Redesigning a minibinder against a Leptospira TetR-family protein

The target is a putative transcriptional regulator of the TetR family from Leptospira. The site is a mostly helical surface with an adjoining loop, and the binder is a helical miniprotein of 64 residues.

Target sequence: MSLKPKEKILESSFALFREKGFQATGIAEILERAGAYKKTLYDHFKSKDDIGFEYLNYLSEQQRIVMLKVLGKANDLSDFIEKWVNFIVRNQRNTSRKDCPIALFSGEISHLNQFDTYRNRAVQHVLETVEFCILKFEPNLRSDLVKSLSYELYMSYLGGLRLYALTKDRKVIERMKSQMIHSAQRLIKA

Starting binder: MLGDEIKEILGEVWKGTGVLKIVEFVFAKKESREKALKSFSKYSEEEIKKMSSTETLRILAQAV

Predicted complex (target, then binder):
């Protein structure tokens, strides 16, 4: 066994959060899935909320990792957008909960003030990664336009994935990508 | 020197073996970004401290 106790608890927790939701997952269930003792969990985490904070960080890190992997294979910004969206849609095919995981979790815990700072940080880290990807291909784009484009891309991304999840219509994905590419063309020309 | 380490780490990201390491080194902390900028840019510590996050990212994106 190469996983440390903390990592086993996190892995089991994240799987359960993705499968059935944060609020529906209990500590006892996490312990059973992880094969861990209650003392071990509480040695690392004060509550399920602490594990929820780790989940937000994990989700933003995973989205950043995906974007950076795609960036390494992309030839220009439009190609990046195509590859990024296609990769996300392909990787969701076998999940029970479609949509952006950050958006799903954030909606579930939106009424819990203790998550406000962590949620905002997770989103800002993702937006910064989008800025990085833009700047890789458009190094001279004015900073206010980089920020505007990052928001337009991420808004289209979140809205497109949500609408796809609701309709199951693959044309939504094509419209989403077209909208994102159009945003890039317009703001780069501005 | 640090510039070479960052290029090696980013090469691993593009090859898929060092992604977590690069996220932690370059994006996870303001201190890590500032350290990277000092090692391969001409900017002073005071100039780096005053930079917006976007300008920091611009320099880093072109370093790799």

Nothing here is measured in a lab: the structures are computed, and each effect is judged by how a prediction model rates the interface.

At the start, the binder's fifth helix lies along the target from Glu128 to Val146, crossing hydrophobic Phe132 and Leu135 and the loop around Pro139. Its second helix reaches target Leu68. Each trial makes replacements in the best binder so far, called the reference.

Trial 1 is Leu20Gln + Phe27Met, both in the second helix. Leu20 has no lasting target contact, while Phe27 rests on target Leu68 and Phe132. The predicted effect on binding, judged against the starting design, is an improvement, and this becomes the reference. The binder shifts, setting Met27 against target Glu61, Arg64 and Leu68 and bringing the first helix into contact. Flexible methionine may allow a seating that the rigid ring does not, though neither replacement is tested alone.

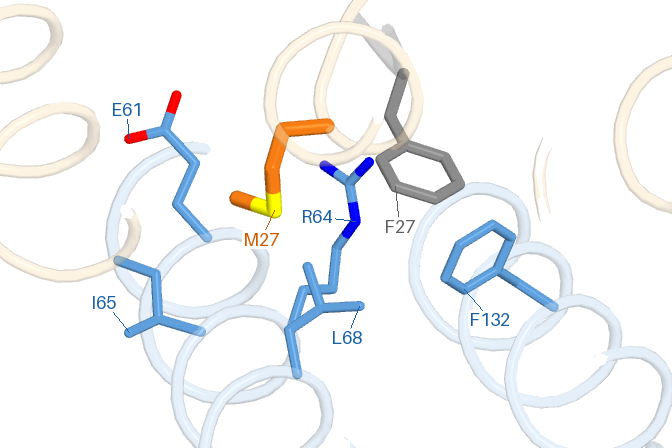
Phe27Met near target Glu61, Arg64 and Leu68, with the old side chain gray, the new one orange and target residues blue. Here and below, any dashes link polar atoms that lie close in one sampled model; the text follows the consensus of the predictions, so the two can differ.

Trial 2 is Val26Phe + Ala61Trp. Val26, in the second helix, touches target Phe132 and Arg64, and Ala61, in the fifth, touches target Phe132 and Leu135. The computed outcome relative to the reference is a wash, so neither is kept. Phe26 spreads across target Leu68, Glu128, Thr129 and Phe132, and Trp61 reaches target Leu71 and Lys136. Binder Ile6 and Gln62 lose contacts, however, which may cancel what the larger rings add.

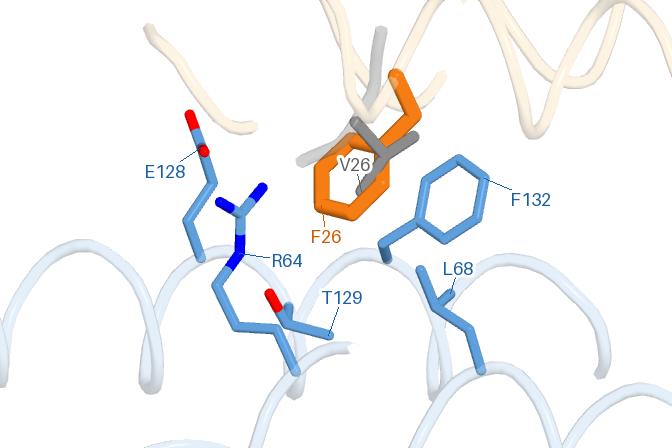
Val26Phe beside target Leu68, Glu128, Thr129 and Phe132.

Trial 3, Val26Ser + Leu57Arg, changes the same valine and a fifth-helix leucine lying against target Glu128, Glu131 and Phe132. Compared with the reference, the pair produces much looser predicted binding and is dropped. The model cannot place the binder reliably. Both old side chains help cover target Phe132, so polar substitutes probably suit that ring poorly, even with glutamates nearby to attract arginine.

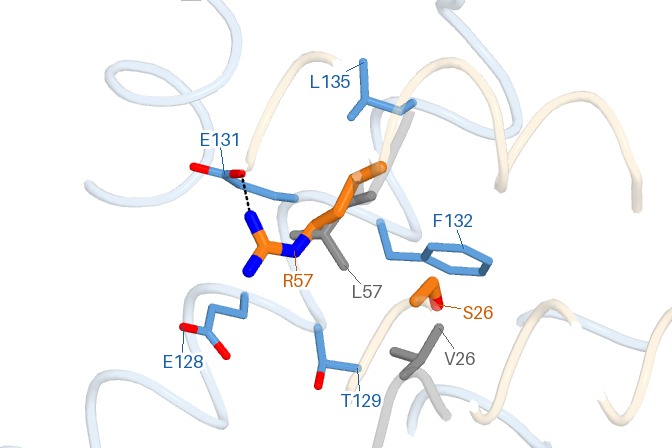
Val26Ser + Leu57Arg with target Glu128, Glu131 and Phe132.

Trial 4 is Leu2Ser + Val13Lys. Leu2, near the binder's N-terminus, touches target Tyr58, and Val13, in the first helix, meets target Lys69 and Gly72. The modelled effect on binding is neutral, and the reference stands. Lys13 hydrogen-bonds to the backbone of target Lys73, while Ser2 sits free and binder Ile6 and Trp14 lose contacts. This end of the binder may contribute little.

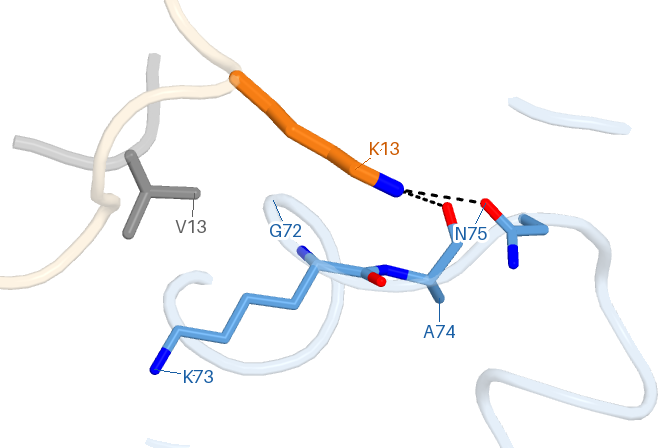
Val13Lys near target Gly72 and Lys73, with the old binder laid onto the new pose.

Trial 5 is Leu57Ile + Arg58Thr. Next to Leu57 and its contact with target Phe132, Arg58 lies on target Leu135 and hydrogen-bonds to target Ser143 and the backbone of Pro139 and Leu141. The predicted outcome against the reference is a large loss, with no dependable pose. Threonine is probably too short to reach that loop, and isoleucine branches closer to the backbone than leucine, so either could contribute.

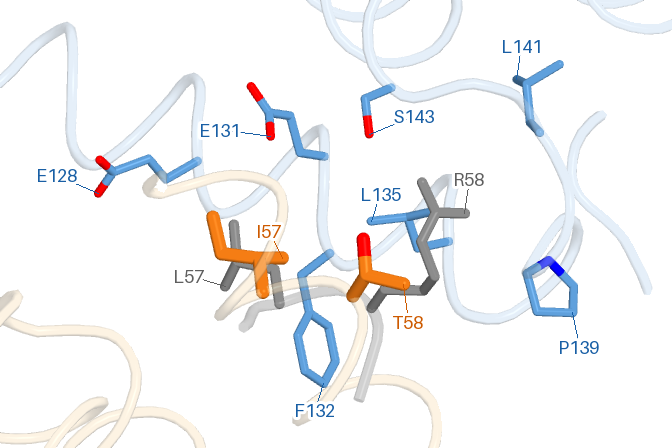
Leu57Ile + Arg58Thr with target Phe132, Leu135, Pro139 and Ser143.

Trial 6 is Ser53Asp + Leu57Lys. Ser53 hydrogen-bonds to target Glu128, which Leu57 also touches from one helical turn away. These replacements produce far looser computed binding than the reference, and the binder's placement is uncertain. Aspartate may repel the glutamate, while lysine puts a charge where leucine offered a compact hydrophobic surface.

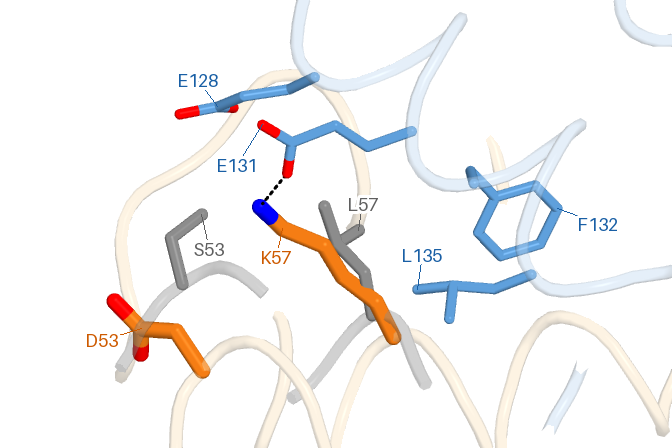
Ser53Asp + Leu57Lys with target Glu128, Glu131 and Phe132.

Trial 7, Ser53Trp + Arg58Gln, replaces the serine bonded to target Glu128 and the arginine bonded to the target loop. The predicted effect is neutral, leaving the reference unchanged. Trp53 leans on target Glu128 and Glu131, and Gln58 touches target Leu135 and Pro139 without arginine's hydrogen bonds. The binder shifts, trading first-helix contacts for backbone bonds from its Gly18 and Val19. Arg58 therefore seems replaceable, at least in this company.

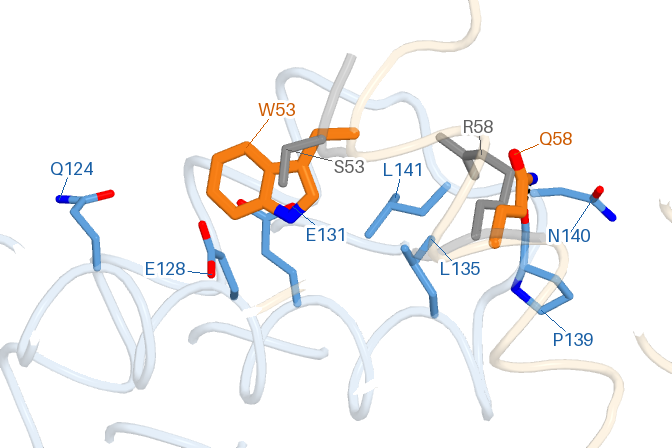
Ser53Trp + Arg58Gln with target Glu128, Glu131, Leu135 and Pro139.

Trial 8 is Val13Lys + Thr54Lys. Val13 touches target Lys69 and Gly72, while Thr54, in the fifth helix, hydrogen-bonds to target Glu131 and rests on Ser143 and Val146. The modelled outcome is a large gain, making this the reference. Neither lysine holds a steady target contact. Instead the binder moves: its Ile6 and Leu10 lose contacts, its Gly18 backbone bonds to target Arg64 and His125, and its Lys21 meets target Arg64. The benefit may come from this reseating toward the second helix, though the contacts do not reveal how the lysines cause it.

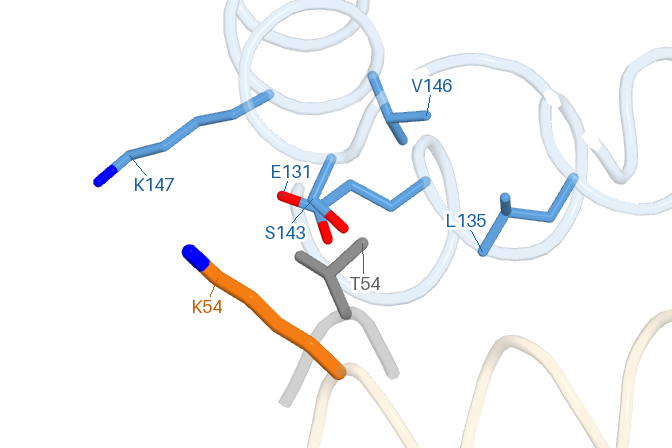
Thr54Lys with target Glu131, Ser143, Val146 and Lys147.

Trial 9 is Phe25Leu + Gln62Met. Phe25, in the second helix, now spans target Leu68 and Phe132, and Gln62, in the fifth, touches target Pro139. The pair produces much looser predicted binding than the reference. Met62 still meets the proline, but Leu25 reaches only target Leu68, and binder Val26 also leaves target Phe132. Reduced coverage of that ring is the likeliest explanation.

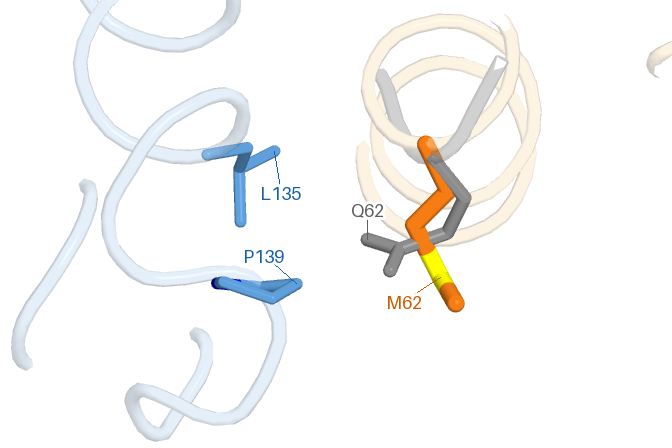
Gln62Met beside target Leu135 and Pro139.

Trial 10 is Val19His + Phe25Val. Val19, early in the second helix, only grazes target Glu128, while Phe25 bridges target Leu68 and Phe132. The computed effect, judged against the reference, is a large reduction in binding, and no trustworthy pose emerges. Valine is probably too small to form the bridge, although the bulkier histidine could also interfere.

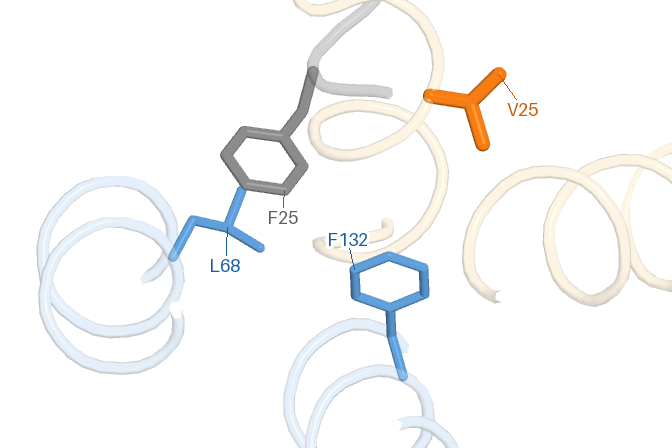
Phe25Val near target Leu68 and Phe132, with the variant laid onto the earlier design's pose.

Trial 11, Phe25Leu + Leu57Phe, exchanges the side chains of two residues around target Phe132. Phe25 sits against it, while Leu57 only brushes it and its neighbors in this reference. The predicted outcome is a large loss, with the binder's position unresolved. Overall composition is unchanged, which suggests that the placement of each hydrophobic shape matters.

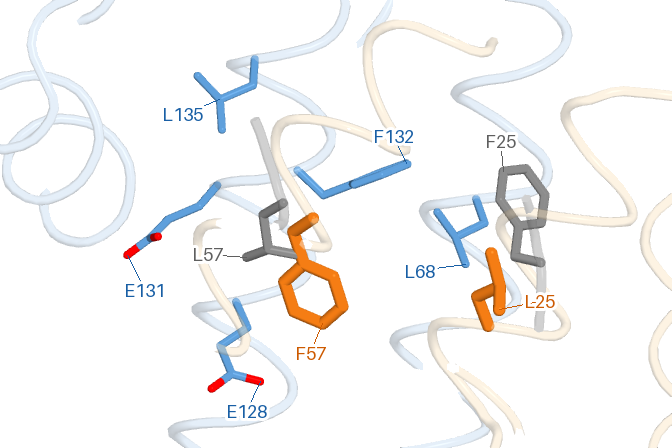
Phe25Leu + Leu57Phe with target Leu68, Glu131, Phe132 and Leu135.

Trial 12 is Lys7Glu + Lys13Ala, replacing first-helix lysines that have no persistent target contact. Compared with the reference, it produces looser modelled binding. The new residues make no steady contact either, so contacts do not explain the result. The more negative charge or a change in helix stability might play a part.

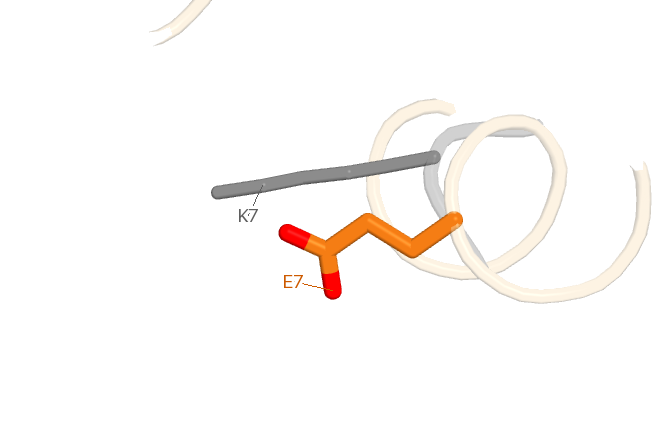
Lys7Glu, with no target residue close enough to be drawn.

Trial 13 is Ile22Glu + Leu57Arg. Ile22, in the second helix, presses on target Phe132, which Leu57 touches lightly. The predicted effect on binding is a large reduction from the reference, without a reliable pose. Burying charges is costly because they must shed water, and two beside this aromatic ring probably disrupt its hydrophobic surroundings.

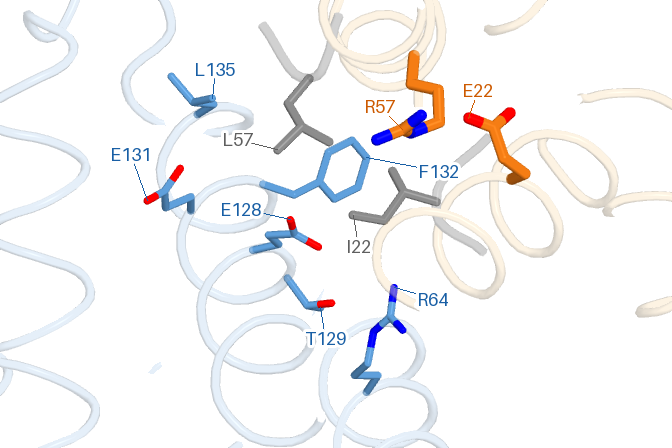
Ile22Glu + Leu57Arg near target Glu128, Thr129 and Phe132, with the variant laid onto the earlier design's pose.

Trial 14 is Lys54Thr + Glu55Asp, at fifth-helix positions that currently have no stable hold on the target. The computed outcome is a large gain, and this becomes the reference. The restored Thr54 hydrogen-bonds to target Glu131 and Lys147 and rests on Ser143 and Val146, while Asp55 just grazes target Ser143. Binder Gly16 and Gly18 gain backbone bonds to target His125 and Glu128, respectively. Threonine appears to fit well, but removing it was part of a large gain in trial 8, so its value probably depends on the pose or on Asp55.

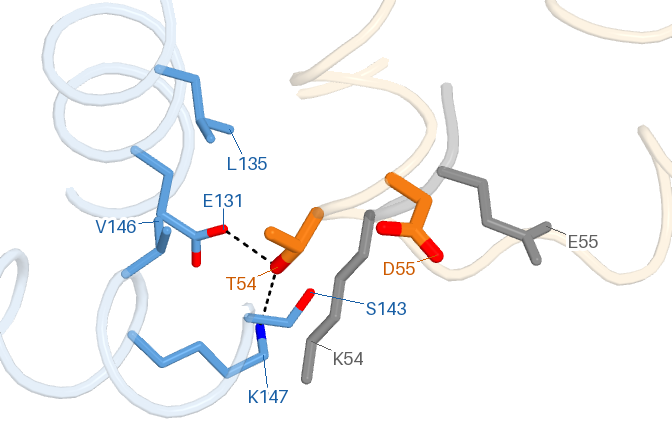
Lys54Thr + Glu55Asp with target Glu131, Ser143, Val146 and Lys147.

Trial 15 is Val19Leu + Leu57Phe. Both old residues now lie against target Glu128, and Leu57 also meets target Glu131 and Phe132. The pair produces far looser predicted binding than the reference. Phe57 keeps those partners, but Leu19 loses contact, the pose shifts, and the backbone bonds from binder Gly16 and Gly18 disappear. Extra bulk may prevent the close approach those bonds need.

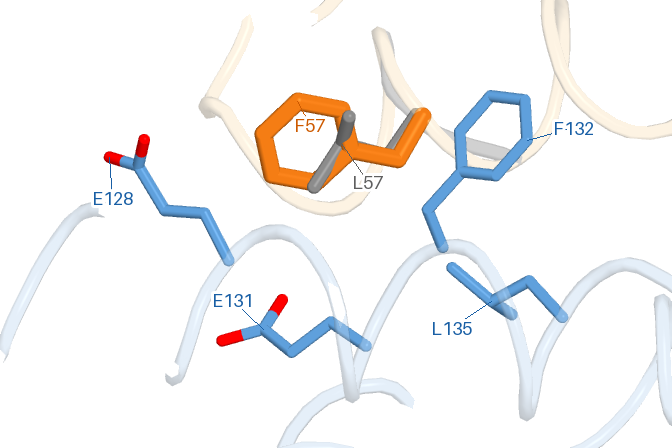
Leu57Phe beside target Glu128, Glu131 and Phe132.

Trial 16 is Gly16Ala + Leu57Ile. Gly16, in the loop before the second helix, bonds through its backbone to target His125, and Leu57 touches target Glu128, Glu131 and Phe132. The modelled effect against the reference is a large reduction in binding. Ile57 adds target Leu135 to those contacts, yet the binder shifts and its positions 16, 18 and 19 lose their hold on target His125 and Glu128. Alanine may restrict the loop, or isoleucine's branching may alter how the helix sits.

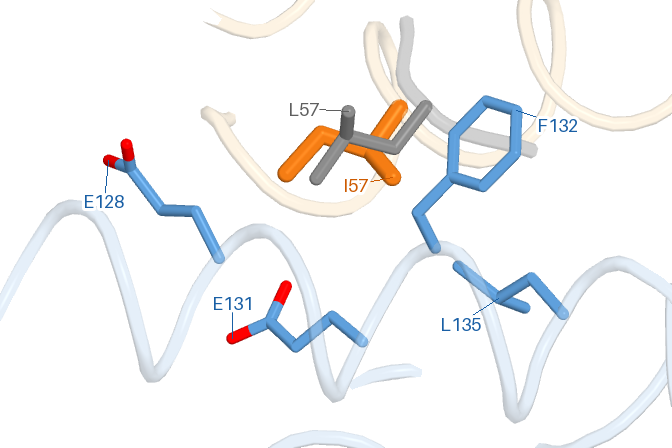
Leu57Ile beside target Glu128, Glu131, Phe132 and Leu135.

The best design is the one from trial 14, predicted to bind far better than the start. It carries Val13Lys + Leu20Gln + Phe27Met + Glu55Asp, with position 54 back to threonine.

Final binder: MLGDEIKEILGEKWKGTGVQKIVEFVMAKKESREKALKSFSKYSEEEIKKMSSTDTLRILAQAV

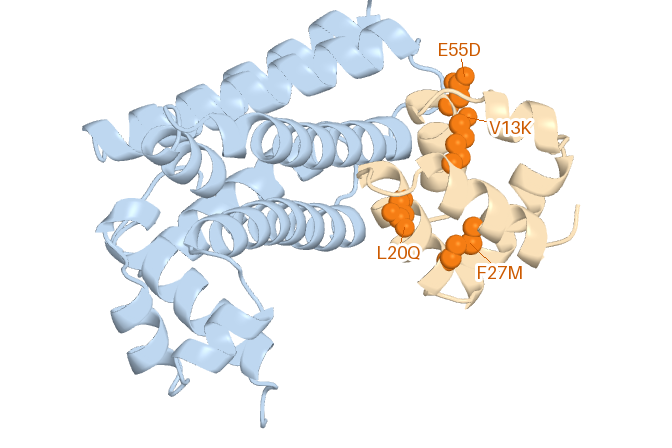
The final complex, with the target pale blue, the binder pale orange and side chains that differ from the start as orange spheres.

The predictions favor a fitted hydrophobic cover over target Phe132, built from binder Ile22, Phe25, Val26, Leu57, Leu60, Ala61 and Val64 and extending to target Leu68 and Leu135. An aromatic ring at binder position 25 and leucine at 57 have the most support: every variant changing either fares much worse, although each also carries a second replacement.

Around that center, they favor close polar contacts. The binder's Gly16 and Gly18 offer backbone bonds to target His125 and Glu128, and its Lys21 pairs with target Glu61. A small hydroxyl side chain at binder position 54 meets target Glu131 and Lys147 in the final pose, and a long polar one at 58 reaches the target loop. The retained replacements make little direct contact and may work by helping the binder settle into this arrangement.

The predictions argue against charged or small polar residues over target Phe132, against exchanging hydrophobic shapes as though they were equivalent, and against added bulk that costs the binder its backbone bonds to target His125 and Glu128.